Mutating a minibinder against a biotin attachment protein

The target is the biotin attachment protein of Dictyoglomus, or possibly one domain of it.

Target sequence: MVKNIVMPKVSDVMENGTVTTWLKKEGEKIQKGEPLLEIEVEKAIMEIESEYDGYLRKILVKEGETVPVGTVLAYVTDTLDEEIPE

Starting binder sequence: SSEDRELLEIIYIHIINIEKRIREFMANGGKSDNPYETLARFNRRLVRLYRLLRELYDEVEDSELKEEVEERIVQVEELFRLLRELQRIVDNQ

Every structure and binding outcome here comes from prediction, and none from measurement.

1. The first candidate has phenylalanine in place of Asn17 on binder helix 1 and isoleucine in place of Arg48 on helix 2. Asn17 touches target Met46 and hydrogen-bonds to the backbone of target Glu47, while Arg48 pairs with target Glu40 and rests on target Ile45. Next to the parent, meaning the best design so far, this variant is predicted to bind worse. No reliable binding arrangement emerges, perhaps because neither hydrophobic replacement can supply the old polar interactions. The parent stays.

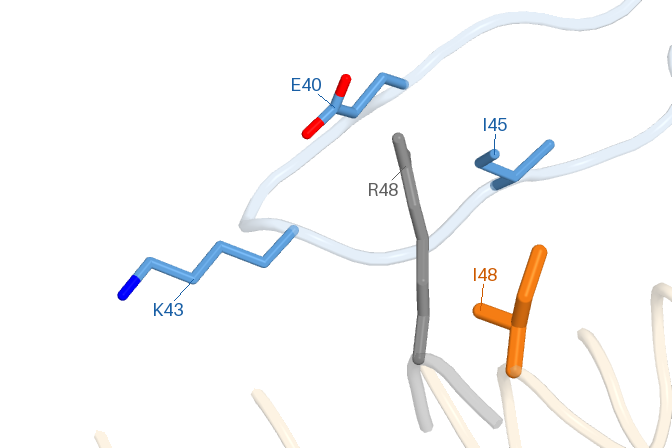
Isoleucine in place of Arg48, with the old side chain gray, the new one orange, and target Glu40, Lys43 and Ile45 blue. Dashes in these pictures mark polar contacts in a single prediction; the discussion ignores those that don't recur across predictions.

2. Leucine goes in place of Ile13 on helix 1, and arginine in place of Leu49 on helix 2. Ile13 grazes target Val10, Ser11 and Met46, and Leu49 grazes target Ala44. In this binder, the mutations reduce predicted binding and are dropped. The model cannot place the candidate with confidence, and such faint original contacts do not explain why.

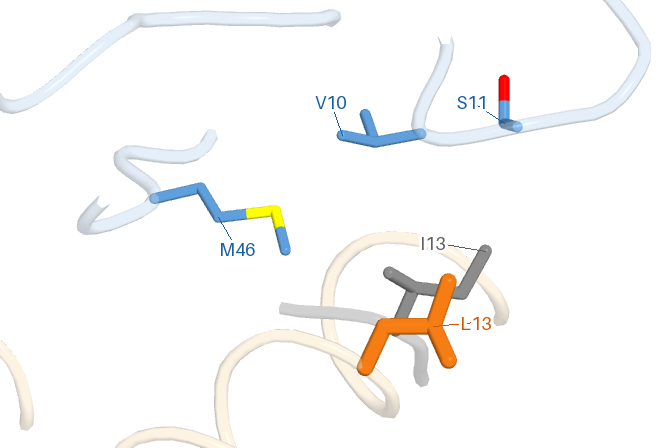
Leucine in place of Ile13, near target Val10, Ser11 and Met46.

3. This candidate has valine in place of His14 on helix 1 and isoleucine in place of Arg45 on helix 2. Both old residues touch target Ile45 and Met46 and hydrogen-bond to the target backbone, and His14 also contacts target Val41 and Ala44. Predicted binding, given these mutations, rises, and the candidate becomes the parent. Val14 only brushes target Ala44 and Ile45, while binder Ile45 lies against target Ile45. Binder Ile10 reaches target Val41 and binder Arg41 gains a salt bridge to target Glu47, although several backbone hydrogen bonds disappear. Compact nonpolar side chains may suit this hydrophobic stretch of strand, but neither mutation is tested alone.

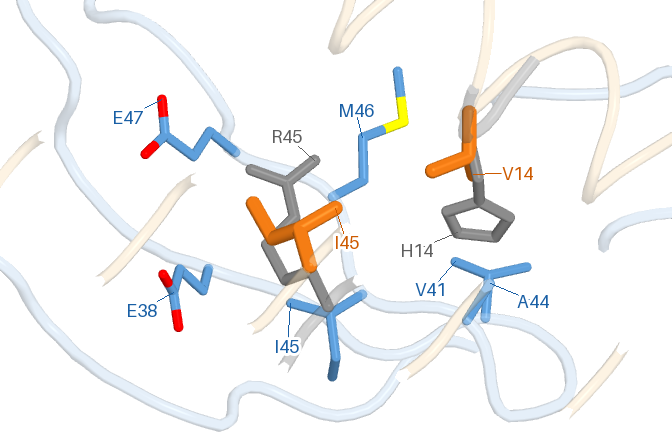
Valine in place of His14 and isoleucine in place of Arg45, near target Val41, Ala44, Ile45 and Met46.

4. Helix 1 receives glutamate in place of Tyr12, which has no steady target contact, and lysine in place of Glu24, which sits near target Glu49. Compared with the parent, the variant is expected to bind better, and both mutations are kept. Lys24 forms a salt bridge with target Glu49 and a hydrogen bond to the backbone of target Gly33, and binder Arg44 now pairs with target Glu38. Turning repulsion into attraction is a plausible cause, though an indirect effect of Glu12 remains possible.

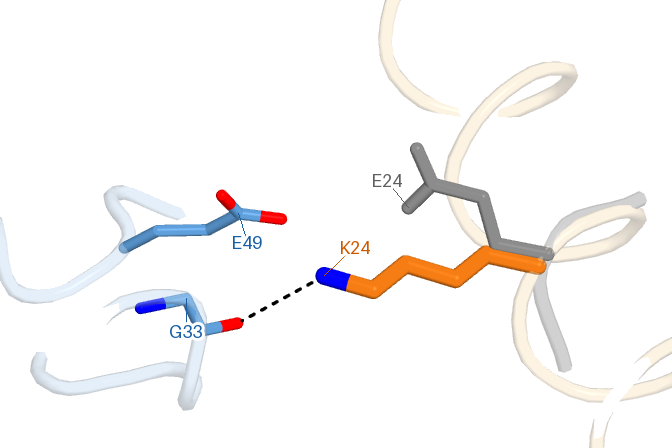
Lysine in place of Glu24, near target Gly33 and Glu49.

5. Tyrosine goes in place of Leu7, which touches target Glu42 from helix 1, and aspartate in place of Asn34, a loop residue without a steady partner. The mutations do not appreciably alter modelled binding, and neither is kept. Tyr7 touches the same glutamate and Asp34 makes no lasting contact, so the interface seems to gain nothing.

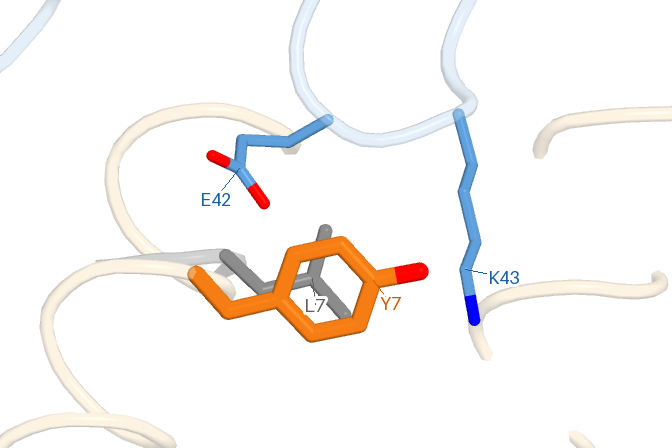
Tyrosine in place of Leu7, near target Glu42 and Lys43.

6. Helix 1 takes arginine in place of Ser2 and serine in place of Arg21. Ser2 has no steady contact, whereas Arg21 forms salt bridges with target Glu47 and Glu49. Computed binding drops, and the parent stays. Arg2 finds no partner, and Ser21 makes only a hydrogen bond to target Glu47. In this parent, that bond probably does not repay the loss of positive charge beside the acidic patch.

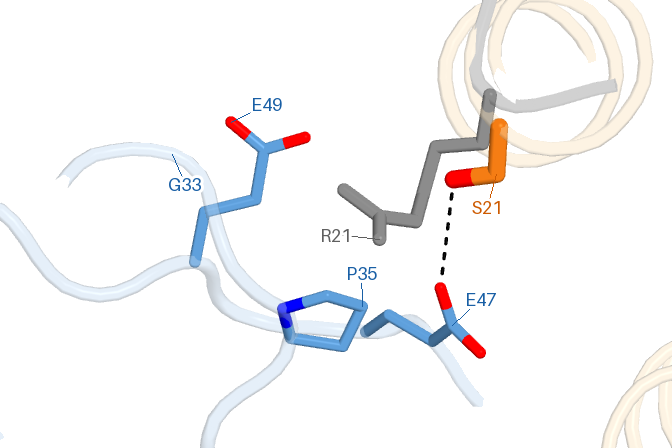
Serine in place of Arg21, near target Glu47 and Glu49.

7. This candidate combines tyrosine in place of Leu7 with leucine in place of Ile10 on helix 1. Both old residues touch target Glu42, and Ile10 also touches target Val41. The variant is predicted to bind about as well as the parent, which is retained. Those contacts survive and Tyr7 adds a hydrogen bond to the backbone of target Glu42, but binder Glu6 leaves target Val13. The gain and loss may cancel.

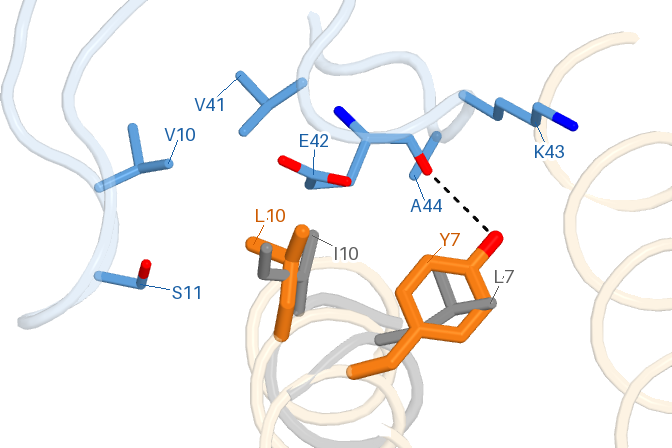
Leucine in place of Ile10 and tyrosine in place of Leu7, near target Val41 and Glu42.

8. Leucine in place of Ile10 now accompanies serine in place of Arg21, altering the residues that meet target Val41 and Glu42 and target Glu47 and Glu49, respectively. In this binder, the pair greatly reduces predicted binding and is discarded. No dependable complex is found. Losing the salt bridges may leave this parent less tolerant of a change in shape elsewhere on the helix.

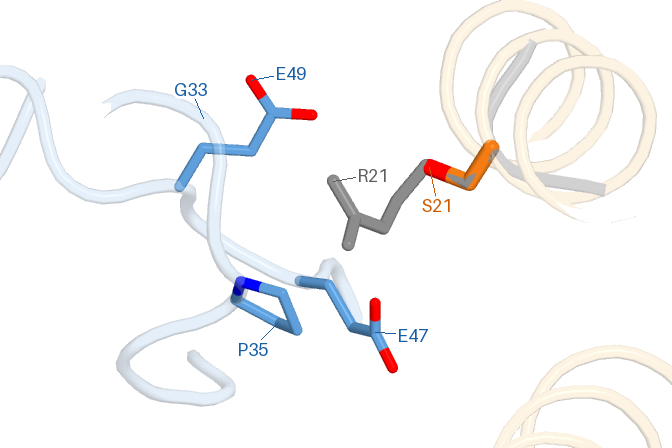
Serine in place of Arg21, overlaid on the parent's bound position near target Glu47 and Glu49.

9. Leucine in place of Ile10 is paired with histidine in place of Arg44 on helix 2. Ile10 lies against target Val41 and Glu42, and Arg44 forms a salt bridge with target Glu38. Modelled binding falls, so the parent stays. Leu10 preserves the old contacts, but His44 merely grazes target Ile45, and binder Leu7 and Leu52 lose touch with target Glu42 and Ala44, respectively. The missing salt bridge and looser packing may both contribute.

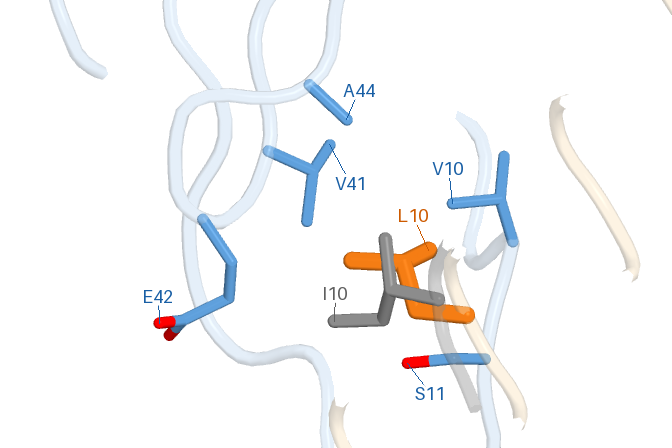
Leucine in place of Ile10, near target Val41, Glu42 and Ala44.

10. The mutations are valine in place of Ile13 on helix 1, alanine in place of Ser32 in a loop, and tyrosine in place of Phe42 on helix 2. Ile13 touches target Ser11, Ser32 has no steady partner, and Phe42 skims target Glu47. The variant is predicted to bind better than the parent and replaces it. Binder Val13 contacts target Val10, and Tyr42 both rests on target Glu47 and hydrogen-bonds to it, although binder Arg44 loses its salt bridge. The added hydroxyl plausibly helps, but its share cannot be separated.

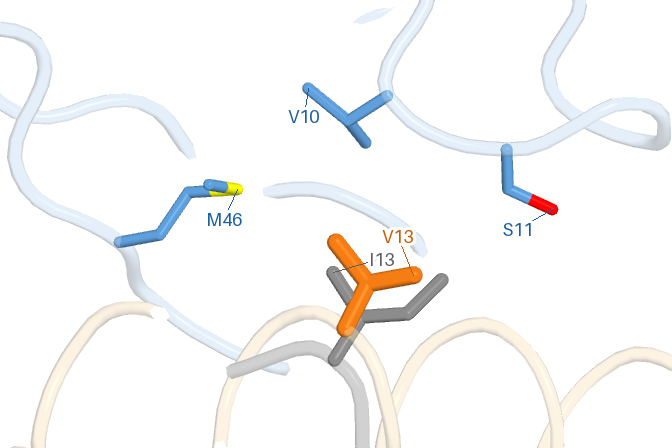
Valine in place of Ile13, near target Val10, Ser11 and Met46.

11. This candidate has leucine in place of Ile10, and glutamate in place of both Ile16 on helix 1 and Arg84 on helix 3. Only Ile10 steadily touches the target, at Val13, Val41 and Glu42. The mutations leave expected binding about the same and are not kept. Leu10 retains target Val41 and Glu42, and neither new glutamate engages, suggesting that either branched side chain can serve at position 10.

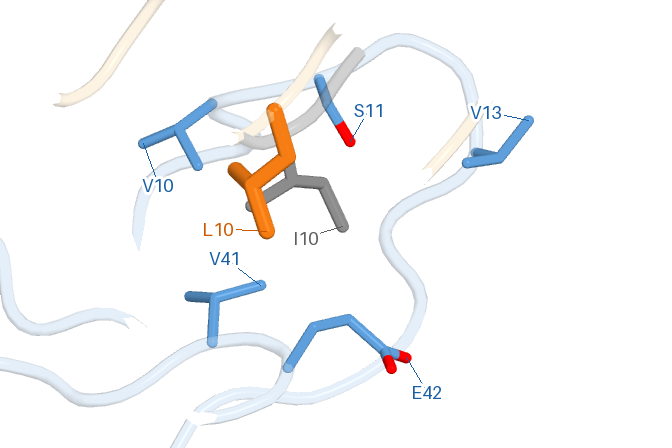
Leucine in place of Ile10, near target Val13, Val41 and Glu42.

12. Helix 1 takes tyrosine in place of Arg21 and asparagine in place of Lys24. Both old residues pair with target Glu49; Arg21 also pairs with target Glu47, and Lys24 bonds to the backbone of target Gly33. Predicted binding drops sharply, and the parent stays. The binder's placement becomes uncertain, probably because both positive charges are withdrawn from the acidic patch at once.

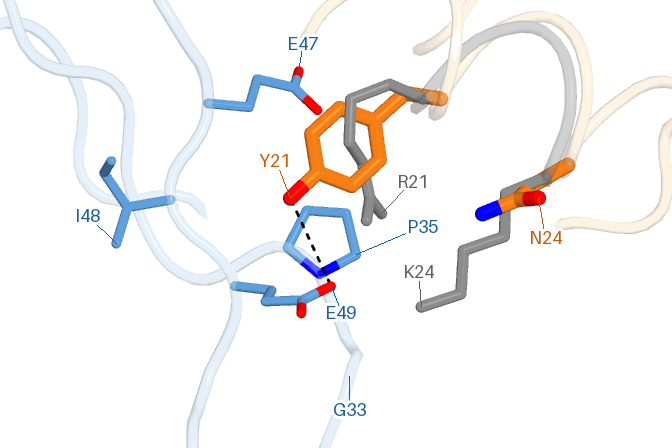
Tyrosine in place of Arg21 and asparagine in place of Lys24, near target Gly33, Glu47 and Glu49.

13. Threonine goes in place of Val14, which contacts target Ala44 and Met46, and leucine in place of Arg21, the partner of target Glu47 and Glu49. Next to the parent, the variant is computed to bind far worse and is set aside. Thr14 keeps its neighbours, Leu21 lies against both glutamates, and binder Tyr42 loses its hold on target Glu47. Covering carboxylates with a nonpolar group is likely costly, as may be putting a hydroxyl against hydrophobic residues.

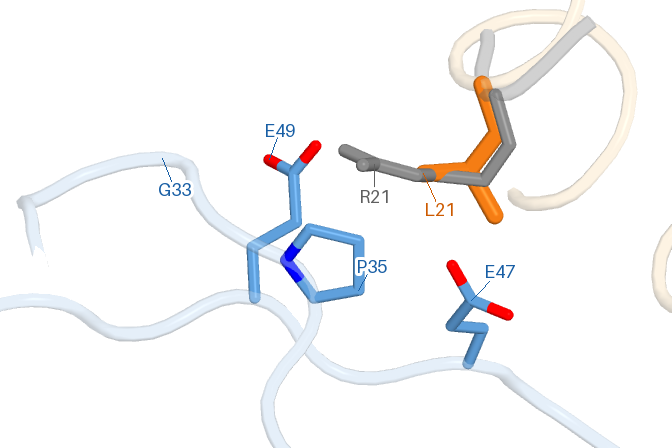
Leucine in place of Arg21, near target Glu47 and Glu49.

14. Glutamate goes in place of both Lys20 on helix 1 and Tyr42 on helix 2, and serine in place of Arg48. Lys20 has no steady contact here, Tyr42 bonds to target Glu47, and Arg48 engages target Glu40, Ile45 and the Lys43 backbone. The mutations greatly reduce modelled binding and are dropped. Binder Glu42 now faces the like charge of target Glu47, Ser48 scarcely reaches target Ile45, and Glu20 has no partner. Repulsion and lost polar bonds probably act together.

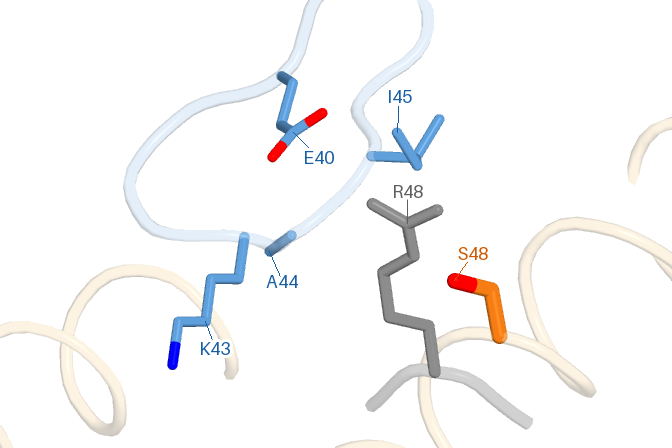
Serine in place of Arg48, near target Glu40, Lys43 and Ile45.

15. Helix 1 receives tyrosine in place of Leu7, which now only skims target Glu42, and leucine in place of Ile11, which has no steady contact. Predicted binding rises, and both mutations carry forward. Tyr7 rests against target Glu42, and Leu11 brushes target Ala44. The larger ring may restore a contact that was still intact when tyrosine made no apparent difference in candidates 5 and 7, though Leu11 could also contribute.

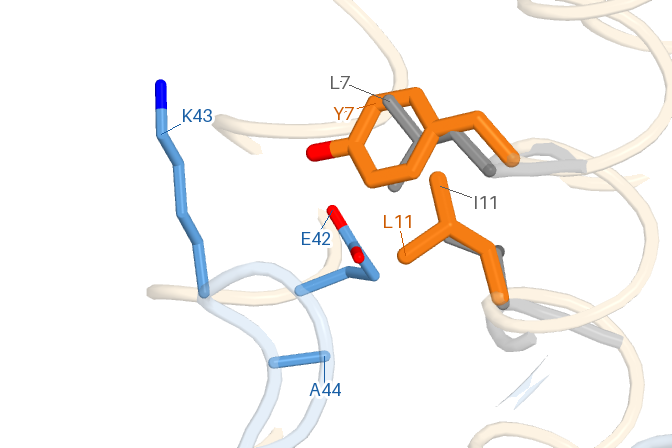
Tyrosine in place of Leu7 and leucine in place of Ile11, near target Glu42, Lys43 and Ala44.

16. This candidate has methionine in place of Leu11, arginine in place of Lys20 and tyrosine in place of Arg48. Leu11 and Lys20 lightly touch target Ala44 and Glu49, respectively, while Arg48 holds target Glu40, Lys43 and Ile45. The variant is expected to bind far worse than the parent, which stays. Met11 settles against target Ala44, but Arg20 finds no partner and Tyr48 only grazes target Ile45. Losing the salt bridge and backbone hydrogen bond of Arg48 is a likely, though not isolated, cause.

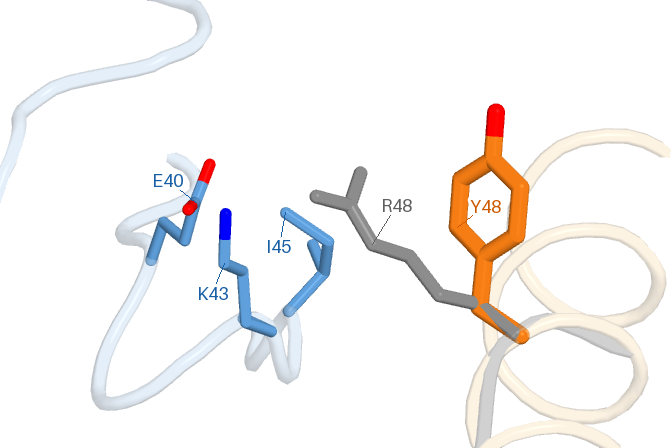
Tyrosine in place of Arg48, near target Glu40, Lys43 and Ile45.

17. Methionine goes in place of binder Val13, which touches target Val10 and Met46, and aspartate in place of Leu52, which touches target Lys43 and Ala44 from helix 2. The pair severely reduces predicted binding and is discarded. No trustworthy arrangement is available to inspect, but methionine may crowd its site, and aspartate puts a charge where nonpolar packing had been.

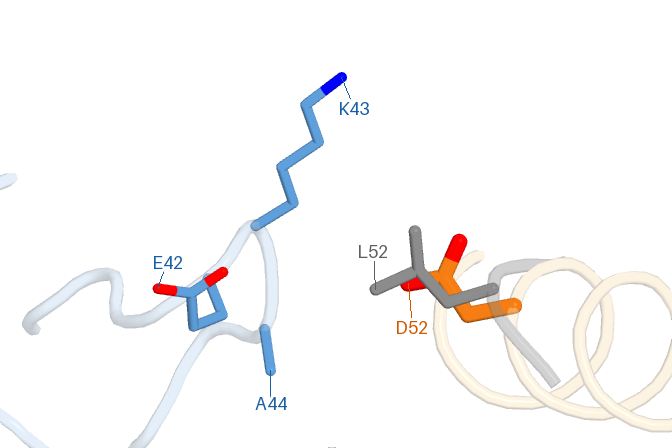
Aspartate in place of Leu52, near target Glu42, Lys43 and Ala44.

18. The mutations are leucine in place of Ile10, serine in place of Arg21 and valine in place of Leu86 on helix 3. Ile10 touches target Val13, Val41 and Glu42, Arg21 pairs with target Glu47 and Glu49, and Leu86 has no steady contact. Computed binding rises, and all three are kept. Leu10 retains target Val41 and Glu42, Ser21 hydrogen-bonds to target Glu47, and binder Tyr7 gains a bond to the backbone of target Glu42. The first two mutations fared far worse in candidate 8. Residues acquired since, such as Tyr7 and Tyr42, may make the arginine dispensable, or Val86 may act indirectly; the contacts do not settle the matter.

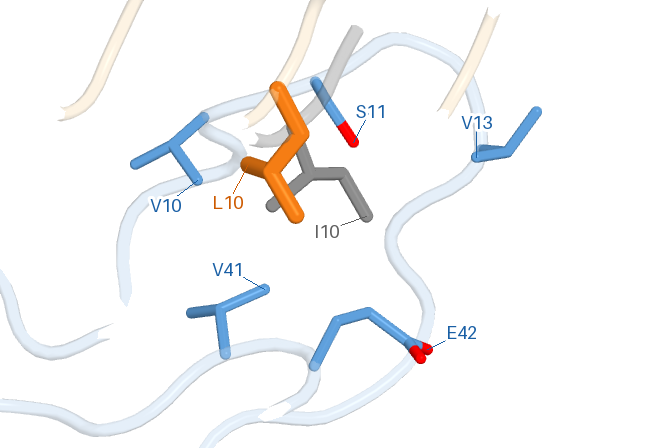
Leucine in place of Ile10, near target Val13, Val41 and Glu42.

Candidate 18 is the best design overall, with a confidently modelled interface and far better predicted binding than the start.

Final binder sequence: SSEDREYLELLEVVIINIEKSIRKFMANGGKADNPYETLARYNRILVRLYRLLRELYDEVEDSELKEEVEERIVQVEELFRLLREVQRIVDNQ

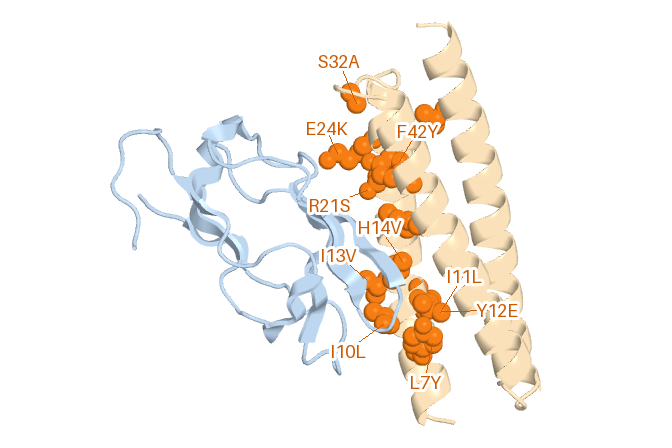
The final complex, with the target pale blue, the binder pale orange and side chains that differ from the start as orange spheres.

Against this target, the predictions favor a nonpolar centre bordered by positive charges and hydrogen-bond donors, carried on binder helices 1 and 2. Aliphatic side chains at binder positions 10, 14, 45 and 52 cover the target from Val41 to Met46, with tyrosine at position 7 against target Glu42. Binder Lys20 and Lys24 meet target Glu49, Arg41 meets target Glu38 and Glu47, and Arg48 bonds to the backbone of target Lys43. Binder Asn17, Ser21 and Tyr42 supply hydrogen bonds to target Glu47.

The predictions disfavor candidates with acidic residues at binder positions 24, 42 or 52, leucine or tyrosine at 21, or a replacement for Arg48, although each was tested alongside other mutations. Position 21 accepts arginine or, in a suitable background, serine, so a mutation disfavored in one parent can be worth trying in another.